# Reshaping a nanobody against an excisionase-family protein

The target is a DNA binding domain-containing protein of the excisionase family, from Bacteroidales, and the binder is a nanobody. All structures and outcomes here are computed predictions, with no experimental testing behind them.

Target sequence: MTNLFLQGLSLDDLSSTIKSIVADEMKNALTTLTDSLPKDTTPEYLTRKETAEMLGVSLPTLHSYVKKGYLPAHRVGEKTVRFKREDVENALNAVEPIKYRRA

Starting nanobody: QVQLQESGGGLVQAGGSLRLSCAASGSISHPFAWGWYRQAPGKEREFVAAINFLGRTKYADSVKGRFTISRDNAKNTVYLQMNSLKPEDTAVYYCAVMEAGSPEFSYWGQGTQVTVSS

Backbone model:
Amino acid sequence: MTNLFLQGLSLDDLSSTIKSIVADEMKNALTTLTDSLPKDTTPEYLTRKETAEMLGVSLPTLHSYVKKGYLPAHRVGEKTVRFKREDVENALNAVEPIKYRRA
Amino acid sequence: QVQLQESGGGLVQAGGSLRLSCAASGSISHPFAWGWYRQAPGKEREFVAAINFLGRTKYADSVKGRFTISRDNAKNTVYLQMNSLKPEDTAVYYCAVMEAGSPEFSYWGQGTQVTVSS
């Protein structure tokens, strides 16, 4: 078996180097696969049922939240209401208030 | 007009505890969130804790496990229980309320001084 020495590396050093490169390539490949999945597979907008389930409340309670202004609702068509995922997640995370106002 | 008034500040030794209260005078229509902020001399105002209309809480990393925010909607009051106090917690503490539908805090208190001696 011909020993190939690359700049004075031992066989163990070469093996460790290859393992590190393979691990990095696997991590990069997994990142690339994750990035090439539809980034919006998580819906940007939610139905009433999905929103109530995420908040852990009944549909009548969700209706009250909309009426009181706790949660913005977006009408789509005559009777279809949707909620932005960002708004629902902000309510769940107790995130800091919005830092600026649109003019 | 809603006015917020903080109380419970003062001088305390390191390792001690204080409980801040913030009471609203007047009617807050639909409070989205209550918050506590603080400002030390020469520093920018920083977030401490918040509690929203769902009862969800958030804390700054520097106070997690030591501070607890709570509220009493019947009294229009929010509390900050501060345990295991450190000299770096020395600041003026402000409470704030965000009304539903507002992009920012609607009302701010005047602040209460907390001083933690070593």

Residues are numbered sequentially along each chain, without an antibody numbering scheme.

The starting nanobody uses all three binding loops. In CDR1, His30 rests against target Lys68 and Tyr70, and Phe32 meets the same tyrosine. In CDR2, Phe53 and Leu54 cover target Tyr65 and Ala91, while Asn52 and Arg56 hydrogen-bond to the target backbone at Ala91 and Leu92, respectively. CDR3 sets Ala100 against target Gly69 and Tyr70, and Met98 and Phe105 against target Pro97.

Each candidate makes replacements in the best nanobody so far, called the baseline, and is compared with it.

## His30→Asn/Phe32→Arg/Gly101→Arg

These replacements are together predicted to boost binding greatly. In CDR1, Asn30 and Arg32 keep their predecessors' contacts. In CDR3, Gly101 only grazes target Gly69, whereas Arg101 lies against it and forms a backbone-to-backbone hydrogen bond as the nanobody shifts. That closer fit may help, though no replacement can be credited alone. All three enter the baseline.

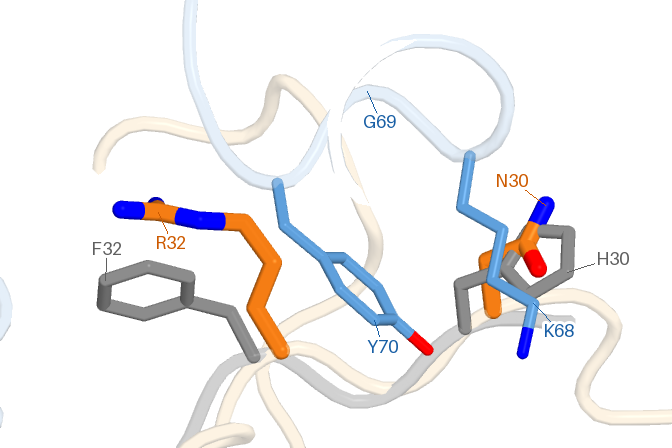
Phe32→Arg and His30→Asn near target Lys68, Gly69 and Tyr70, with old side chains gray, new ones orange and target residues blue. Dashes in these pictures mark polar contacts in a single prediction; the text goes by what most predictions agree on, which may be fewer bonds.

## Pro31→Met/Phe53→Ile/Thr57→Gln

The modelled interface deteriorates sharply with this candidate, leaving no reliable placement. Pro31 in CDR1 and Thr57 in CDR2 hardly reach the target in the baseline, but Phe53 nestles against target Tyr65, Tyr70 and Ala91. Losing its aromatic ring is one plausible cause.

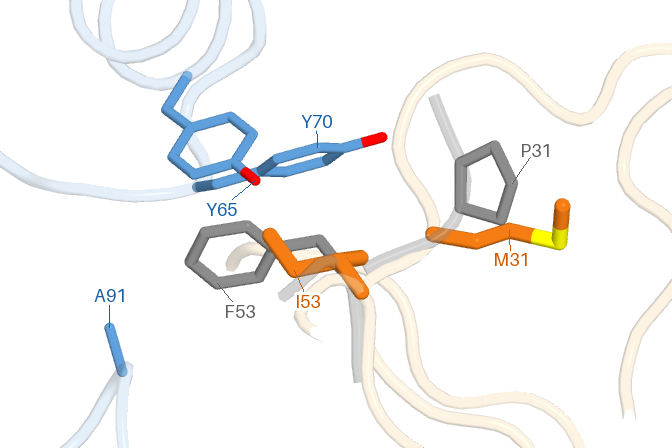
Phe53→Ile and Pro31→Met with target Tyr65, Tyr70 and Ala91.

## Leu54→Phe

This CDR2 replacement is predicted to diminish binding severely. Leucine fits among target Leu55, Tyr65, Ala91 and Leu92, while the phenylalanine version cannot be placed with confidence. Both are hydrophobic, which suggests that the site is selective about size and shape.

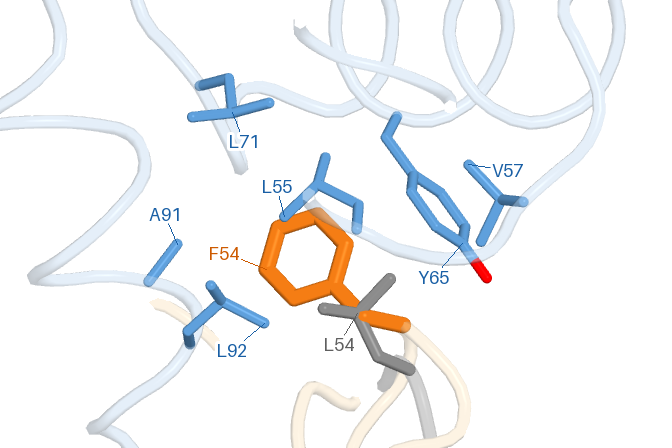
Leu54→Phe among target Leu55, Tyr65, Ala91 and Leu92.

## Phe53→Glu/Arg101→Glu

With two glutamates, the modelled interface deteriorates badly and its geometry becomes uncertain. One puts a charge where Phe53 meets the target's tyrosines, and the other reverses the charge beside target Gly69. Burying a carboxylate is usually costly, but either replacement could be responsible.

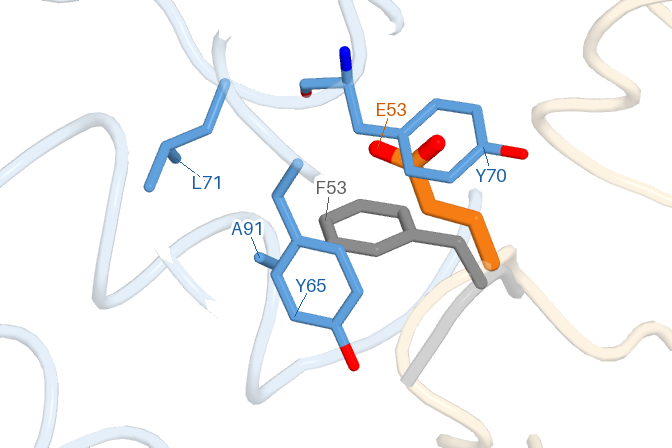
Phe53→Glu overlaid on the baseline pose, near target Tyr65, Tyr70 and Ala91.

## Ala33→Glu/Thr57→Pro

This pair, in CDR1 and CDR2, is predicted to diminish binding. Neither position holds the target firmly before or after, so the effect may be indirect. The nanobody shifts, and its Asn30 trades close contact with target Lys68 and Tyr70 for a backbone hydrogen bond to that tyrosine.

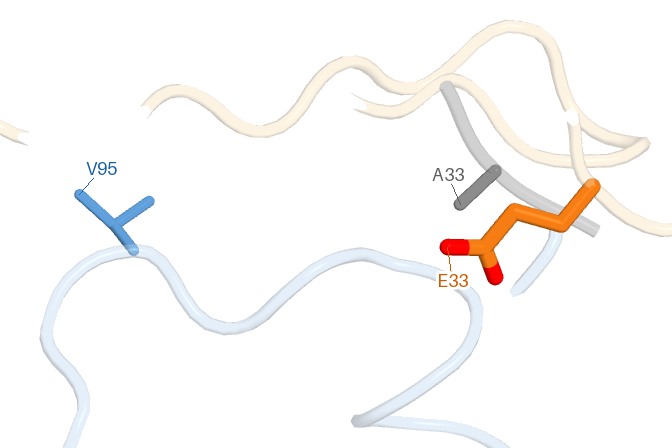
Ala33→Glu with target Val95.

## Glu104→Tyr

Predicted binding is essentially unchanged by this CDR3 replacement. Glutamate has no steady partner, whereas tyrosine reaches target Lys99. Meanwhile, binder Asn30 loses contact with target Lys68, perhaps offsetting the gain. The baseline keeps Glu104.

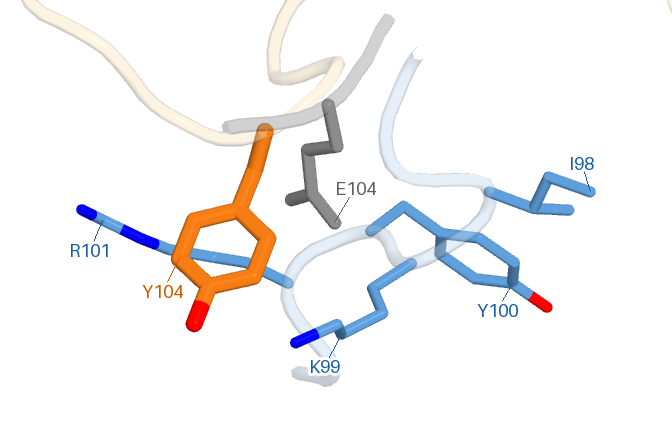
Glu104→Tyr beside the target's Ile98, Lys99, Tyr100 and Arg101.

## Arg101→His

The modelled interface deteriorates with histidine at this CDR3 position. Both residues touch target Gly69 and make the same backbone hydrogen bond. Elsewhere, binder Ala50 gains contact with target Val95, and binder Leu54 loses target Leu55. These contacts do not clearly explain the result, though arginine's length or charge may matter.

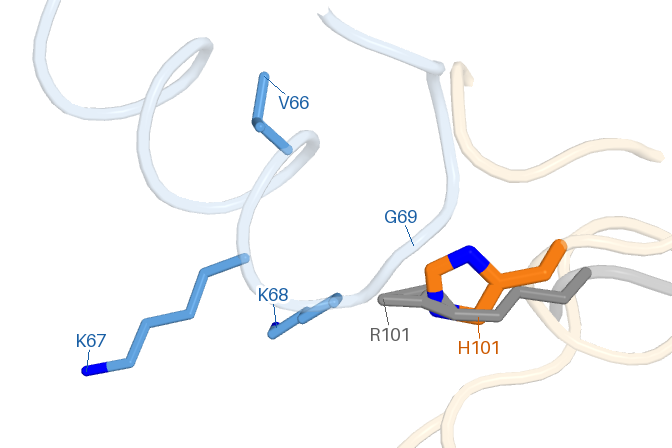
Arg101→His near target Lys67, Lys68 and Gly69.

## Ala50→Leu

Leucine at this CDR2 position is predicted to boost binding. Alanine makes no lasting contact, while the longer side chain reaches target Ala94 and Glu96. It probably fills spare room at the interface with nonpolar surface. Leu50 joins the baseline.

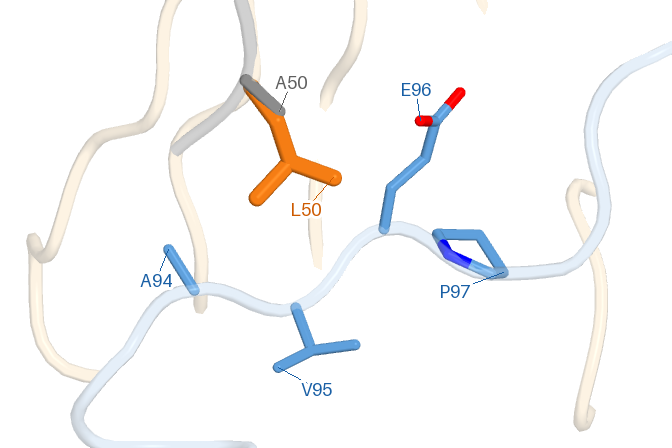
Ala50→Leu alongside target Ala94, Val95, Glu96 and Pro97.

## Asn52→Phe/Arg101→Tyr/Glu104→Ile

Here the modelled interface deteriorates greatly, and no convincing arrangement emerges. In the baseline, Asn52 hydrogen-bonds to the backbone of target Ala91, Arg101 to that of target Lys67 and Gly69, and Glu104 only skims the surface. Phenylalanine cannot reproduce asparagine's side-chain bond, which is one of several possible costs.

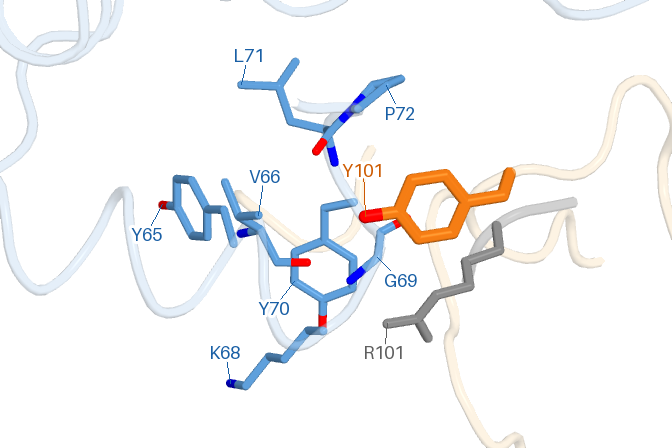
Arg101→Tyr overlaid on the baseline pose, near target Gly69, Tyr70 and Pro72.

## Arg32→Phe/Met98→Ala

The modelled interface improves with this pair, which restores the original residue at position 32. Phe32 gives up arginine's hydrogen bond to the backbone of target Tyr70, but lies against both that residue and target Tyr100. In CDR3, Ala98 drops methionine's contact with target Pro97.

The nanobody also shifts: its Asn52 gains contact with target Ala94, its Arg101 leans on target Tyr70 instead of Gly69, and its Asn30 exchanges packing for a backbone hydrogen bond to target Tyr70. The aromatic ring and the smaller side chain may together allow a better fit. Both are carried forward.

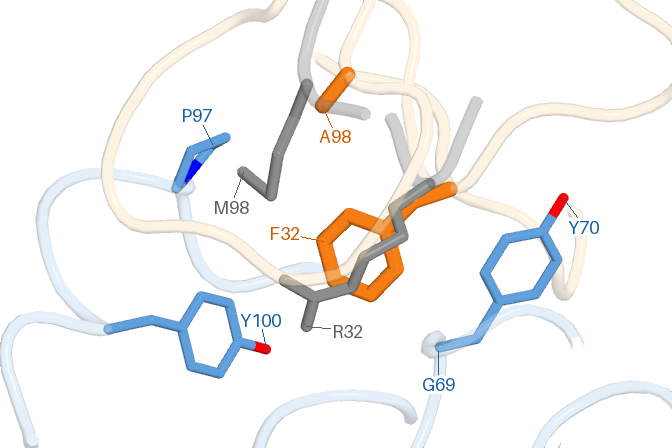
Arg32→Phe and Met98→Ala with target Tyr70, Pro97 and Tyr100.

## Pro31→Gln/Leu50→Arg/Lys58→Gly

This combination is predicted to diminish binding drastically, with no dependable docking. In the baseline, CDR2's Leu50 and Lys58 both contact target Ala94. Removing Lys58 might ease repulsion from target Lys99, but the candidate also introduces a charge at position 50 and removes CDR1's proline, so the causes cannot be separated.

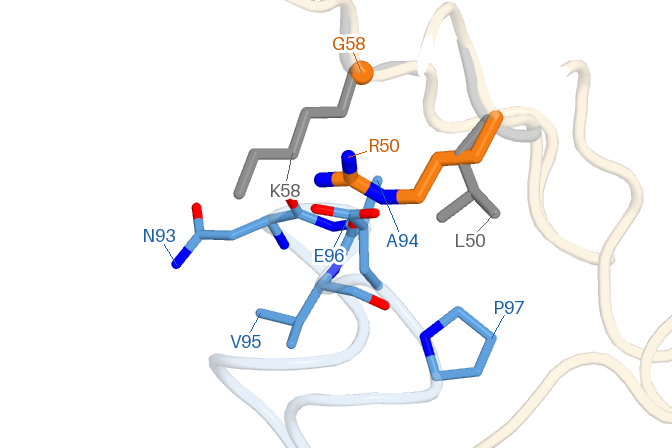
Leu50→Arg and Lys58→Gly overlaid on the baseline pose, near target Ala94 and Glu96.

## Pro31→Glu

With this single CDR1 replacement, the modelled interface deteriorates severely. Proline only brushes target Tyr70, so lost contact hardly explains why the candidate finds no settled position. The rigid ring may shape the loop, which would fit the earlier candidates carrying methionine or glutamine here.

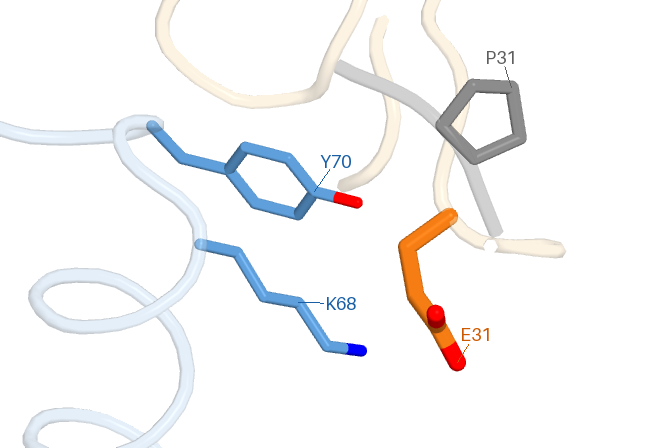
Pro31→Glu overlaid on the baseline pose, beside target Lys68 and Tyr70.

## Asn52→Phe/Phe53→Met

These CDR2 neighbours are together predicted to diminish binding steeply, and the complex is left poorly defined. The candidate removes both the amide that bonds to target Ala91 and the ring that meets target Tyr65 and Tyr70. Hydrophobic bulk apparently cannot stand in for that pairing.

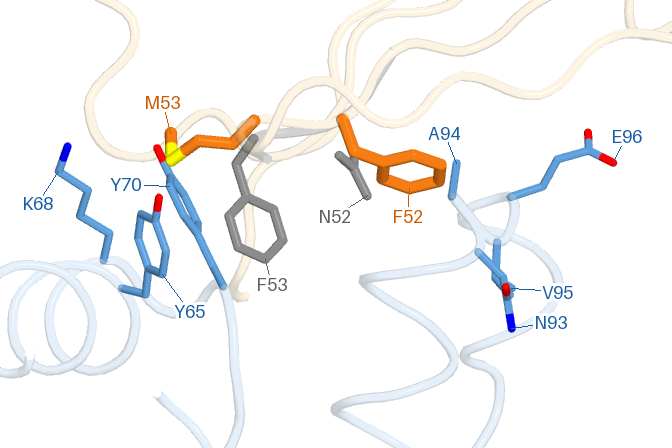
Phe53→Met and Asn52→Phe overlaid on the baseline pose, near target Tyr65, Tyr70 and Ala94.

## Arg56→Tyr

The modelled interface deteriorates sharply with tyrosine at this CDR2 position. Arginine lies along target Leu92 and hydrogen-bonds to its backbone, while the candidate has no trustworthy pose. A stiff, neutral ring probably cannot mimic the flexible, positively charged donor.

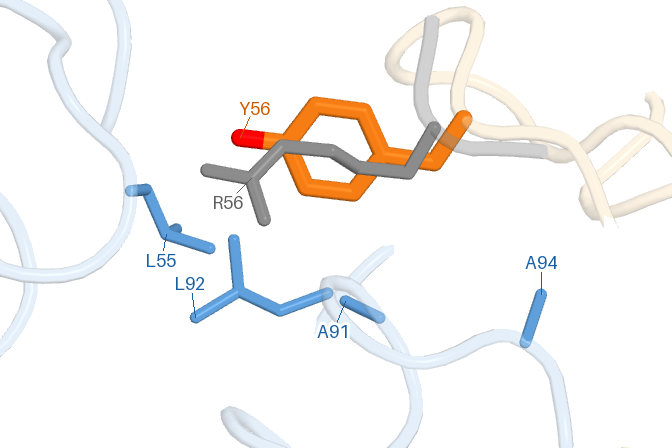
Arg56→Tyr near target Ala91, Leu92 and Ala94.

## Leu50→Gln

Glutamine here is predicted to diminish binding greatly. It forms a hydrogen bond to the backbone of target Ala94, but binder positions 50, 52 and 58 all lose their packing against that alanine, and binder Phe32 loses target Tyr100. The new polar bond seems to be poor compensation for a looser fit.

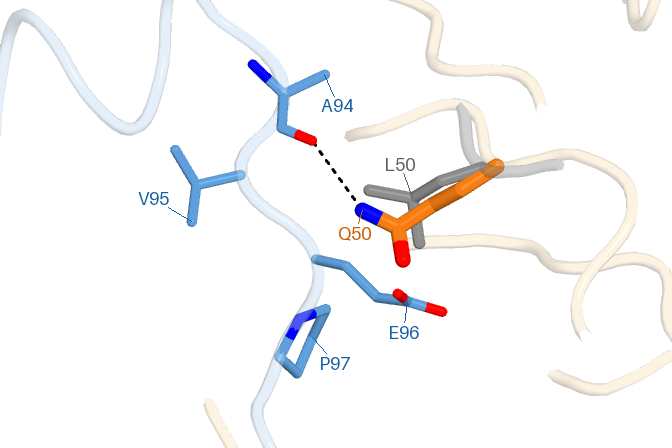
Leu50→Gln alongside target Ala94, Val95 and Glu96.

## Glu104→Ser

The modelled interface holds about level with serine. Glutamate grazes target Pro97, and serine makes similarly faint contact with target Pro97, Ile98 and Lys99. As the pose shifts, binder Asn30 regains target Lys68, while binder Phe32 and Asn52 lose some packing. The baseline stays as it is.

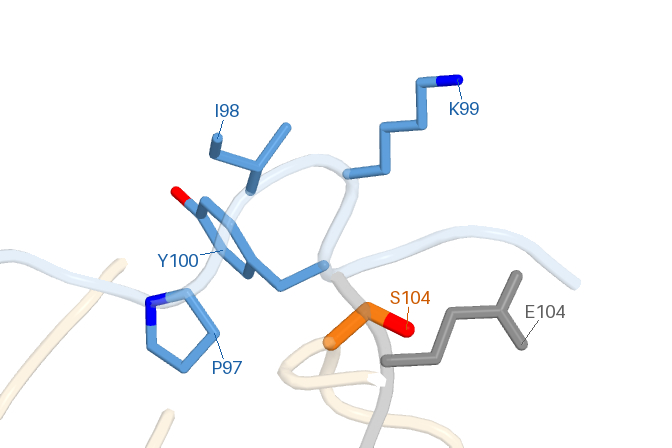
Glu104→Ser near target Pro97, Ile98 and Lys99.

## Phe53→Asn

On its own, this replacement is predicted to diminish binding severely, leaving the nanobody's placement in doubt. A small polar amide is probably unable to cover target Tyr65, Tyr70 and Ala91 as phenylalanine does. This candidate isolates the importance of position 53.

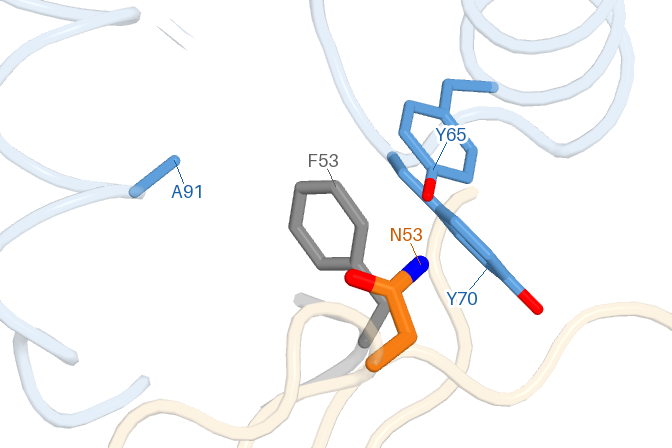
Phe53→Asn overlaid on the baseline pose, with target Tyr65, Tyr70 and Ala91.

## Phe53→Gly/Ala100→Ser/Phe105→Asn

The modelled interface deteriorates drastically under these replacements, and no clear binding mode remains. Glycine removes the CDR2 ring, while CDR3 turns more polar where Ala100 meets target Gly69 and Phe105 meets target Pro97. Lost nonpolar contact is a likely cause, though each position's share is unknown.

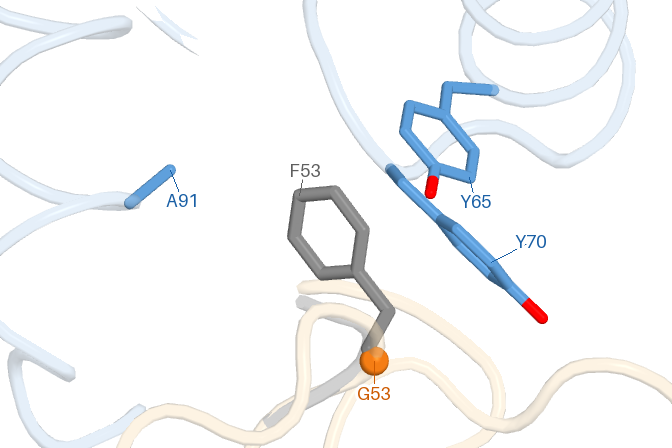
Phe53→Gly overlaid on the baseline pose, with target Tyr65, Tyr70 and Ala91.

## Leu50→Phe/Phe53→Ile/Arg56→Phe

This CDR2 trio is predicted to diminish binding greatly, without yielding a credible complex. It adds bulk beside target Ala94, removes the ring facing the target's tyrosines and deletes the hydrogen-bond donor to target Leu92. Any of these could contribute.

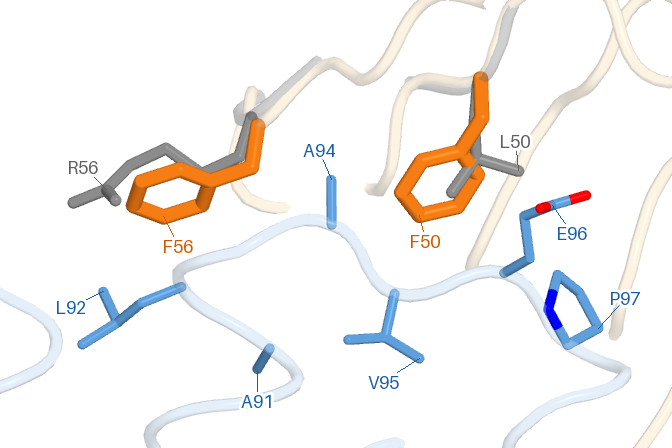
Leu50→Phe and Arg56→Phe overlaid on the baseline pose, near target Leu92, Ala94 and Glu96.

## The resulting design and what the target favors

The best design carries His30→Asn/Ala50→Leu/Met98→Ala/Gly101→Arg. Its interface is confidently modelled, and it is predicted to bind far better than the starting nanobody.

Final sequence: QVQLQESGGGLVQAGGSLRLSCAASGSISNPFAWGWYRQAPGKEREFVALINFLGRTKYADSVKGRFTISRDNAKNTVYLQMNSLKPEDTAVYYCAVAEARSPEFSYWGQGTQVTVSS

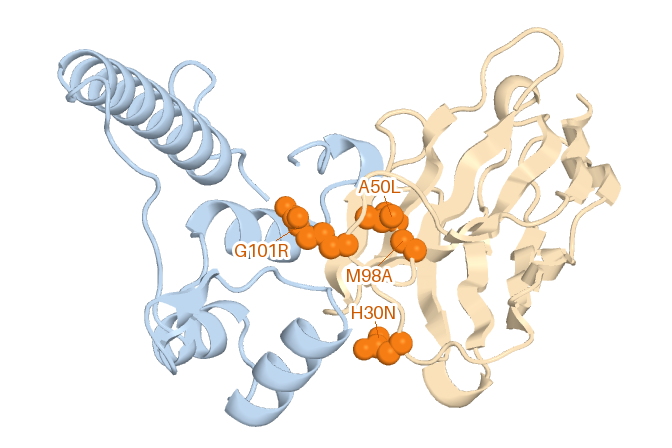
The final complex, with the target pale blue, the nanobody pale orange and side chains that differ from the start as orange spheres.

The predictions favor a closely fitted CDR2. It works best with aromatic Phe53 against target Tyr65 and Tyr70, leucine beside it at position 54, and another leucine at position 50 reaching target Ala94. Around this nonpolar core, binder Asn52 and Arg56 supply hydrogen bonds to the target backbone.

In CDR3, the models prefer arginine at position 101, which in the final design bonds to the backbone of target Gly69, contacts target Tyr70, Pro72 and Tyr100, and forms a salt bridge with target Asp87. They also favor keeping binder Pro31 and pairing Phe32 with a small Ala98. Binder Phe105 covers target Pro97, and framework Tyr37 and Phe47 meet target Glu96, though their separate contributions are untested.

The replacements to avoid, by these predictions, are those that remove the ring at binder position 53, enlarge position 54, make position 50 polar, or swap the CDR2 hydrogen-bond donors for aromatics. Position 104 accepts tyrosine or serine, with no expected gain in binding.